Student: The target is a helix-turn-helix protein from Bacillota: MIQERKVHENVELIRVAKGVTKKYIADKLGLSLQGYRHIGNGAVSLDVERLKIIADALGEDVKIFFKSELTDEVINRINNSIHNK

The starting antibody Fv, numbered sequentially along each chain, is: VH: EVQLQESGPSLVKPSQTLSLTCSVTGDSITSEFWSWIRKFPGNKLEYMGYIYDIRVIFYHPSLKSRISITRDTSKNQHYLQLSSVTTEDTATYYCANEDGDYWGEGTLVTVSA VL: DIVLTQSPATLSVTPGDSVSLSCRASQSVDDELHWYQQKSHESPRLLIKYANELQSGIPSRFSGSGSGTDFTLSINSVETEDFGMYFCQQLLELPFTFGGGTKLEIK

Folding the sequences together gives this model.
Amino acid sequence: MIQERKVHENVELIRVAKGVTKKYIADKLGLSLQGYRHIGNGAVSLDVERLKIIADALGEDVKIFFKSELTDEVINRINNSIHNK
Amino acid sequence: EVQLQESGPSLVKPSQTLSLTCSVTGDSITSEFWSWIRKFPGNKLEYMGYIYDIRVIFYHPSLKSRISITRDTSKNQHYLQLSSVTTEDTATYYCANEDGDYWGEGTLVTVSA
Amino acid sequence: DIVLTQSPATLSVTPGDSVSLSCRASQSVDDELHWYQQKSHESPRLLIKYANELQSGIPSRFSGSGSGTDFTLSINSVETEDFGMYFCQQLLELPFTFGGGTKLEIK
């Protein structure tokens, strides 16, 4: 990797890896579906308090979203538990 | 505005690999996974899997040993391969976006000797 | 896997009747349930997202209700173009699953 991924990109990777809908996260944040889409695609900045709610909703430590290496480790764990039996 | 179209052979022999392409035109939806779904004779729908990117792919556990989903972002296409097919894989195959707003027209694939 | 059971399997009605189609989940799916219509020789058409969110372009005679395990798609005053198959889909838990469908047909 030449460049670290943005926090919202790491959030979306984990959300999709776990099969969690955008609606589920939007509800936890008190946002409309479109409101979450703007956060997920980076059109609206993701503040730390919302990130804490997202991390709790996804069942992960918030720190993993700040480091793509940590995000990738979680993705590998999820893939091994769901896909690799 | 977004349009999906499946393409590939309509007849495949048992034991061969079924290969399909989904072409996406219109707005590119970058924050979505892309699904393959099939409909069997008798109107049963099965969610086969999805791809978000190379590291995040889901396969239905019953298909895991035989299925591969890949994408080519430069062509705005994603692909389904299903190996070792039998007549039980005869179905209409669809691609769809994450939210289910957009579906391809579907392509009937018949597996027959 | 979460099993979705749709009932009735077939529903025969006259245009103008109002109908309700049932989808029951084997465990709670919260509101993570979509409804699709599929007419002969067409792809599925999304009617309702998330139990009750009517999609743009879908006639207001369609509505969805329910949460948890019991969901209903209602069609107020069925029109001739409404005949076809109706499927529910849950999106709470992988693998995502569909119901077996309800066939809405002319009496």

Tutor: Every structure and binding outcome here is computed rather than measured.

Student: The first trial combines heavy Y52D and I57Y with light E32K and L91V. Heavy Y52 packs against target L13 and V16, and light E32 hydrogen-bonds to T21. Light L91 grazes G19 and T21, while heavy I57 has no steady partner. Does this make it bind better?

Tutor: No, predicted binding is far worse, and no reliable pose emerges. Putting a charge against hydrophobic side chains may be costly, but the mutations cannot be separated. The starting design remains the template.

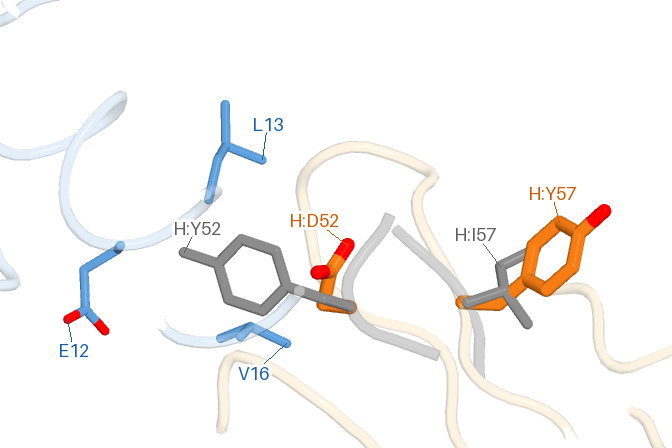
Heavy Y52D and I57Y overlaid on the template's pose near target E12, L13 and V16, with old side chains gray, new ones orange and target residues blue. Dashes in these pictures mark polar contacts in a single prediction; some don't hold up in repeat predictions, and the text doesn't count them.

Student: Next come heavy V56Y and E98D with light K49R and Y50H. Heavy V56 sits against target V16, A17 and I75, and heavy E98 pairs with R15. Light K49 lies near the like-charged R37, and light Y50 rests on T21 and K23. Is binding predicted to strengthen or weaken?

Tutor: To weaken greatly, again without a dependable pose. Tyrosine could be too bulky for valine's place, though any of these mutations may contribute.

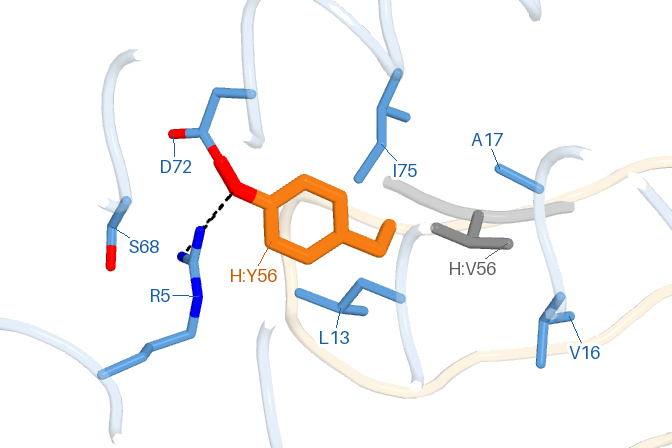
Heavy V56Y near target L13, V16, A17 and I75.

Student: Heavy D99 forms a salt bridge with target R37, and light L94 touches G19. Do heavy D99E and light L94R raise, lower or preserve binding?

Tutor: They raise predicted binding, and this becomes the template. Heavy E99 bridges to both K22 and R37. Light R94 packs against K18 and G19 and hydrogen-bonds to the backbone of A17 and K18, plausibly because arginine suits the exposed carbonyls at a helix end. Elsewhere, heavy S31 gains a hydrogen bond to E12 and heavy F58 leaves I82. This trial alone cannot apportion the credit.

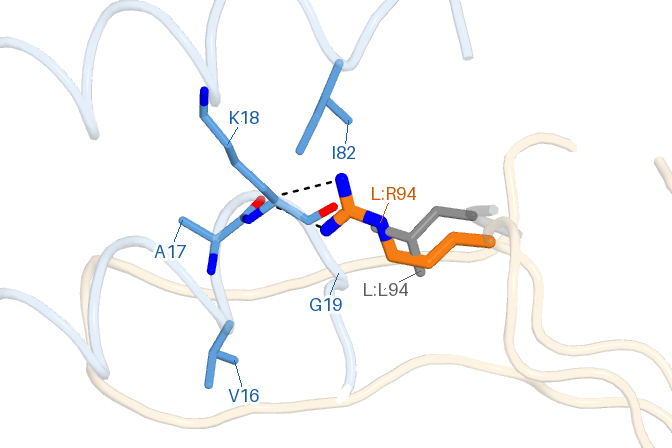
Light L94R beside target A17, K18 and G19.

Student: Heavy I54, in CDR-H2, makes no steady target contact. Does I54E reduce binding?

Tutor: Yes, the prediction drops sharply, with no trustworthy pose. The contacts don't explain it. Perhaps a charge here unsettles the loop that carries Y52 and V56.

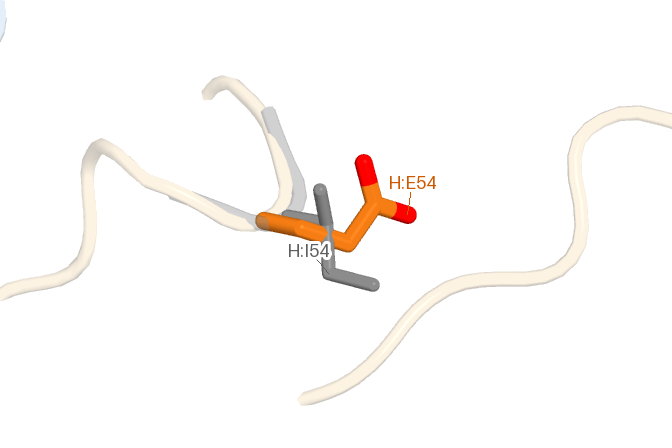
Heavy I54E overlaid on the template's pose, with no target residue close enough to draw.

Student: Does heavy V56Q improve the fit where valine meets target V16, A17 and I75?

Tutor: No, modelled binding worsens greatly, and the complex has no convincing pose. This patch is hydrophobic, so it probably prefers a compact nonpolar side chain to a longer, polar one. That would also fit the trial containing V56Y.

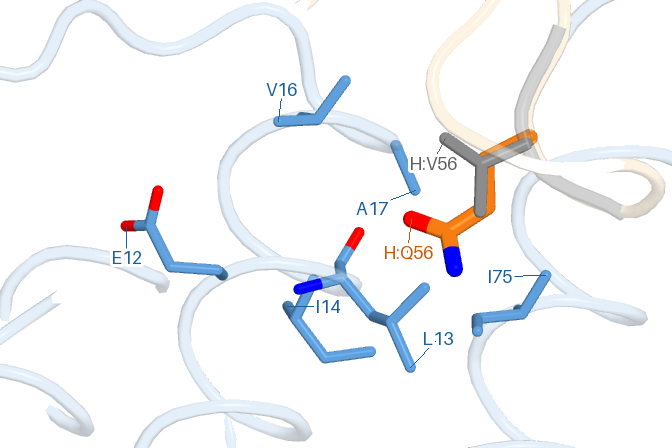
Heavy V56Q overlaid on the template's pose near target V16, A17 and I75.

Student: In the template, heavy Y52 lies against target E12, L13 and V16. Is Y52L expected to keep, gain or lose binding?

Tutor: It is expected to lose a great deal. Leucine still meets L13 and V16 but not E12, and heavy S31 loses its hydrogen bond to E12. Hydrophobicity alone seems insufficient, and the broad aromatic ring may cover this helix face better.

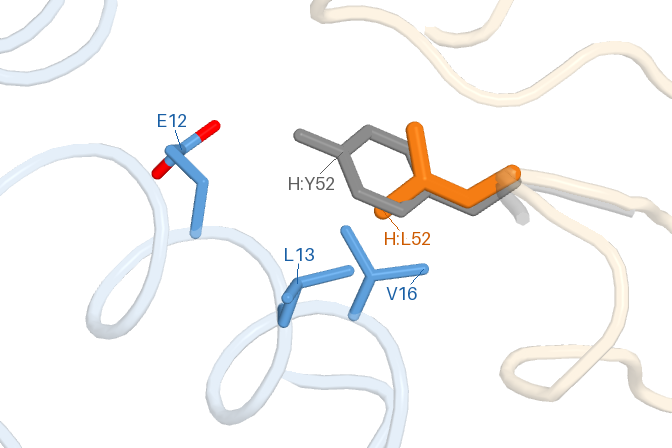
Heavy Y52L beside target E12, L13 and V16.

Student: Heavy F33, in CDR-H1, also packs against target V16. Does F33A make it bind better?

Tutor: Yes, predicted binding goes up, and F33A joins the template. Alanine only brushes V16, and heavy S31 loses its hydrogen bonds to E12 and K22, so the contacts don't account for the gain. Removing the ring might relieve crowding around V16.

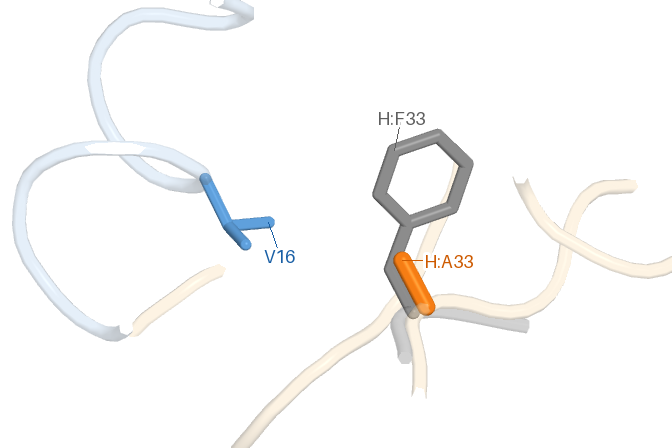
Heavy F33A beside target V16.

Student: Now take heavy Y50V, R55Q and Y59W with light Y50S. Heavy Y50 packs against target V16 and hydrogen-bonds to its backbone. Heavy R55 pairs with D72 and makes a backbone hydrogen bond with N79, though it lies near R5. Heavy Y59 has no steady contact, and light Y50 covers T21, K23 and L33. Stronger or weaker?

Tutor: Predicted to be much weaker, and the pose shifts. Heavy V50 still touches V16 without the hydrogen bond, heavy Q55 rests on L13, and light S50 loses its hold. Heavy W59 engages H83, but heavy Y52 and V56 come away from V16. The new contacts apparently cannot replace the old anchors, though no single mutation can be blamed.

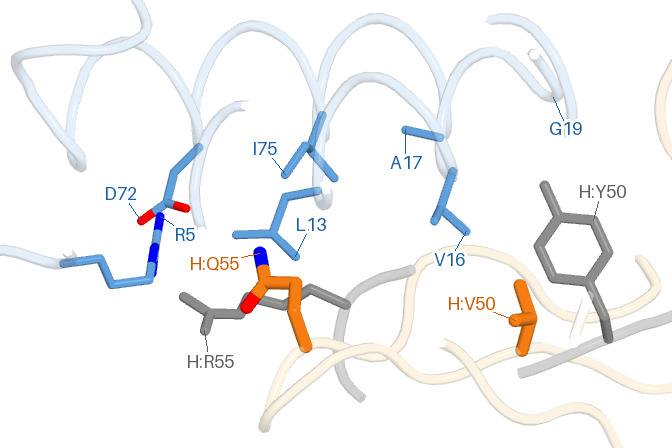
Heavy R55Q and Y50V near target L13, V16 and D72.

Student: What about heavy E32Q with light E32Q, N52S and L92K? Heavy E32 grazes target K22, light E32 packs against and hydrogen-bonds to T21, and the others have no steady partners. Is binding raised, lowered or preserved?

Tutor: It is raised in the prediction, and all four enter the template. Light Q32 keeps the T21 interactions, since an amide can hydrogen-bond without a charge. The other new residues make no steady contact. Reduced negative charge or subtle loop adjustments could matter, but the contacts offer no clear cause.

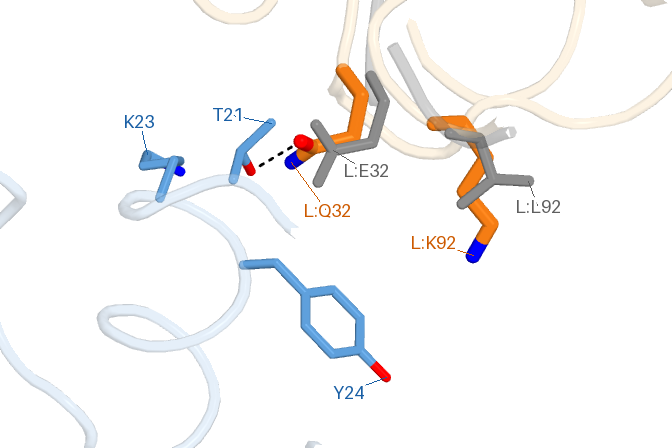
Light E32Q and L92K near target T21, K23 and Y24.

Student: Heavy Y50 still holds target V16 through packing and a bond to its backbone. Does heavy Y50P reduce binding?

Tutor: Yes, it reduces computed binding. Proline makes no steady contact, heavy V56 leaves I75, and light R94 loses its bond to A17, although some packing appears elsewhere. Like valine earlier, proline lacks tyrosine's reach and hydroxyl, which probably help seat the target.

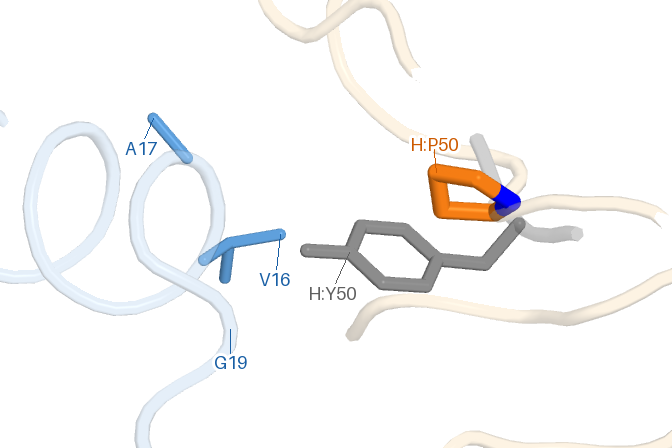
Heavy Y50P near target V16, A17 and G19.

Student: Heavy E99 bridges to target K22 and R37. Does returning to aspartate with E99D improve complementarity?

Tutor: No, predicted binding is about unchanged, and the template keeps E99. Aspartate reaches both partners, and heavy E98 also picks up K22. Either acid seems to serve here, hinting that light L94R mattered more in their joint trial.

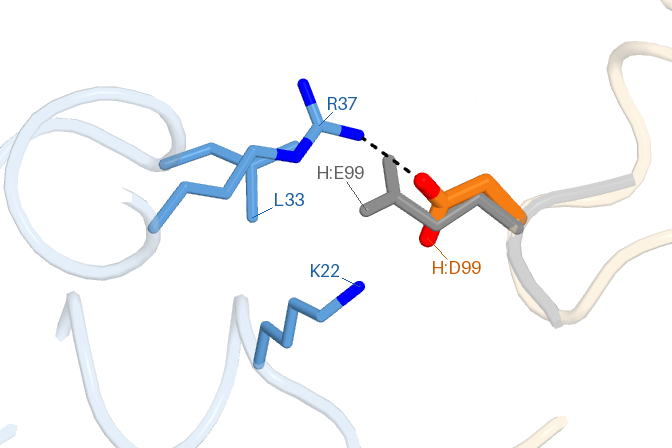
Heavy E99D near target K22, L33 and R37.

Student: Consider heavy Y52R, R55T and E99M with light L91S. Heavy Y52 covers target E12, L13 and V16, heavy R55 engages D72 and N79, heavy E99 pairs with K22 and R37, and light L91 skims G19 and T21. Is this expected to keep, gain or lose binding?

Tutor: It is expected to lose heavily, with no reliable pose. Losing the aromatic ring and the salt-bridging charges together is a plausible cause, but their shares are unknown.

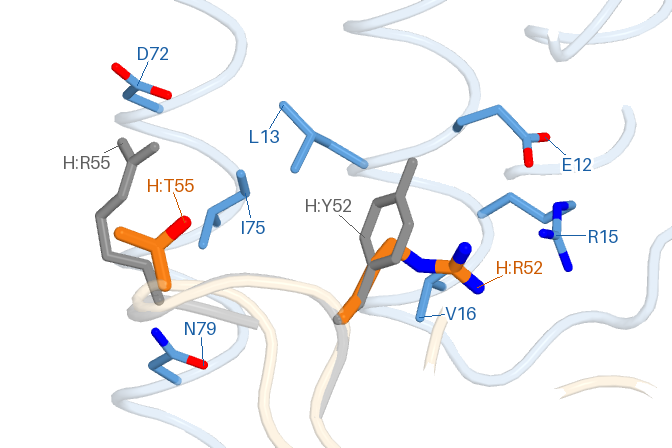
Heavy Y52R and R55T overlaid on the template's pose near target L13, V16, D72 and N79.

Student: Light Q32 hydrogen-bonds to target T21, while light R94 bonds to the A17 backbone and lies along K18 and G19. Do light Q32D and R94L make it bind better?

Tutor: No, it is predicted to bind worse. D32 hardly reaches T21, and L94 keeps only G19. Aspartate is probably too short, as both glutamate and glutamine make that bond, and leucine's side chain cannot hydrogen-bond. Either loss could be responsible.

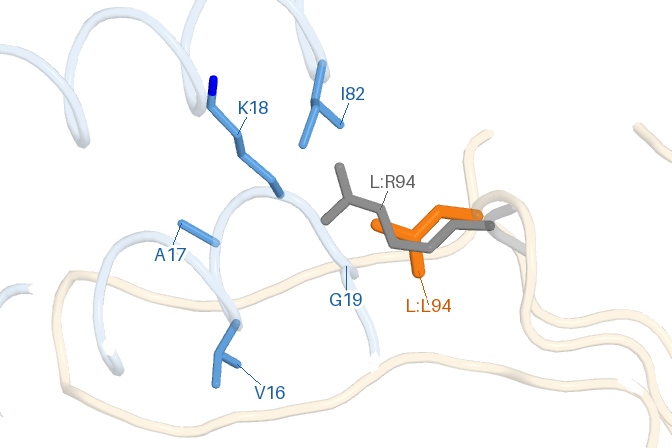
Light R94L beside target A17, K18 and G19.

Student: Heavy E98, in CDR-H3, has a salt bridge with target R15. Is E98S predicted to strengthen or weaken binding?

Tutor: Neither, as predicted binding stays about the same, and the template is unchanged. Serine has no steady contact, so the bridge seems to contribute little, perhaps because water competes for those charges.

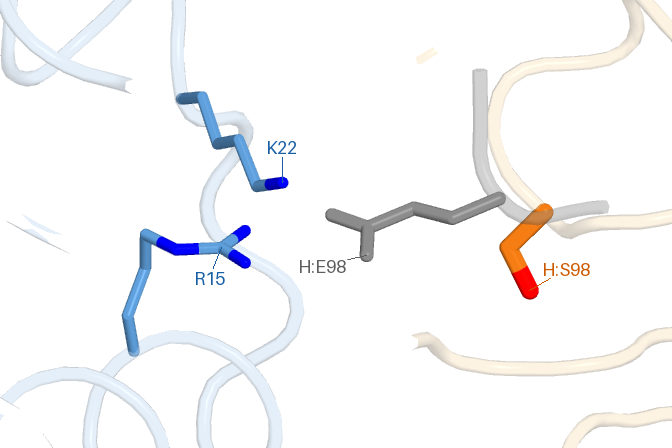
Heavy E98S near target R15 and K22.

Student: Does replacing that same R15 partner through heavy E98L raise, lower or preserve binding?

Tutor: It roughly preserves computed binding, so E98 stays. Leucine makes no steady contact either, while heavy K64 now touches target H83. That small polar and larger nonpolar residues both fit suggests a tolerant position.

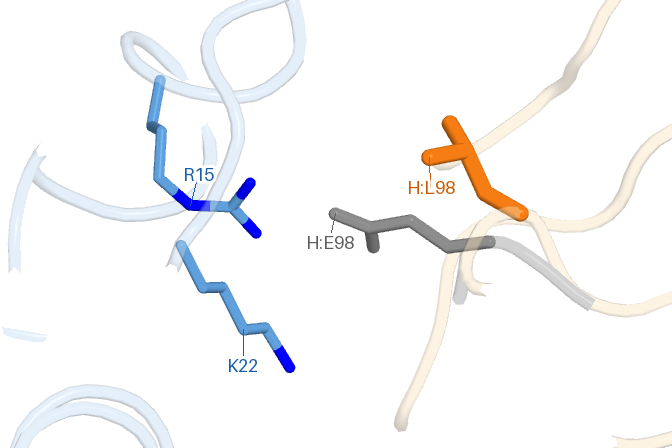
Heavy E98L near target R15 and K22.

Student: Which design is best overall?

Tutor: The template carrying heavy E32Q, F33A and D99E with light E32Q, N52S, L92K and L94R. It is predicted to bind far better than the start, with a confidently modelled interface: VH: EVQLQESGPSLVKPSQTLSLTCSVTGDSITSQAWSWIRKFPGNKLEYMGYIYDIRVIFYHPSLKSRISITRDTSKNQHYLQLSSVTTEDTATYYCANEEGDYWGEGTLVTVSA VL: DIVLTQSPATLSVTPGDSVSLSCRASQSVDDQLHWYQQKSHESPRLLIKYASELQSGIPSRFSGSGSGTDFTLSINSVETEDFGMYFCQQLKERPFTFGGGTKLEIK

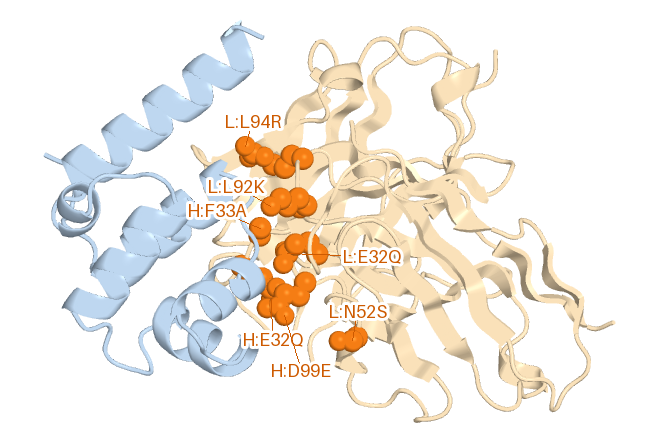
The final complex, with the target pale blue, the binder pale orange and side chains that differ from the start as orange spheres.

Student: So what does this target want from a binder?

Tutor: The predictions favor CDR-H2 covering the hydrophobic patch of target L13, V16, A17 and I75, with tyrosines at heavy 50 and 52, compact valine at heavy 56, and nearby alanine rather than phenylalanine at heavy 33. Either acid at heavy 99 suits K22 and R37, while heavy 98 can give up its charge.

They also favor arginine at light 94 for the A17 backbone, glutamine at light 32 for T21, tyrosine at light 50 over T21, K23 and L33, and arginine at heavy 55 for D72, though these were only changed alongside other mutations. They disfavor shrinking the heavy 50 and 52 tyrosines, putting a longer polar residue at heavy 56, or placing glutamate at heavy 54, even though that position has no steady contact with the target.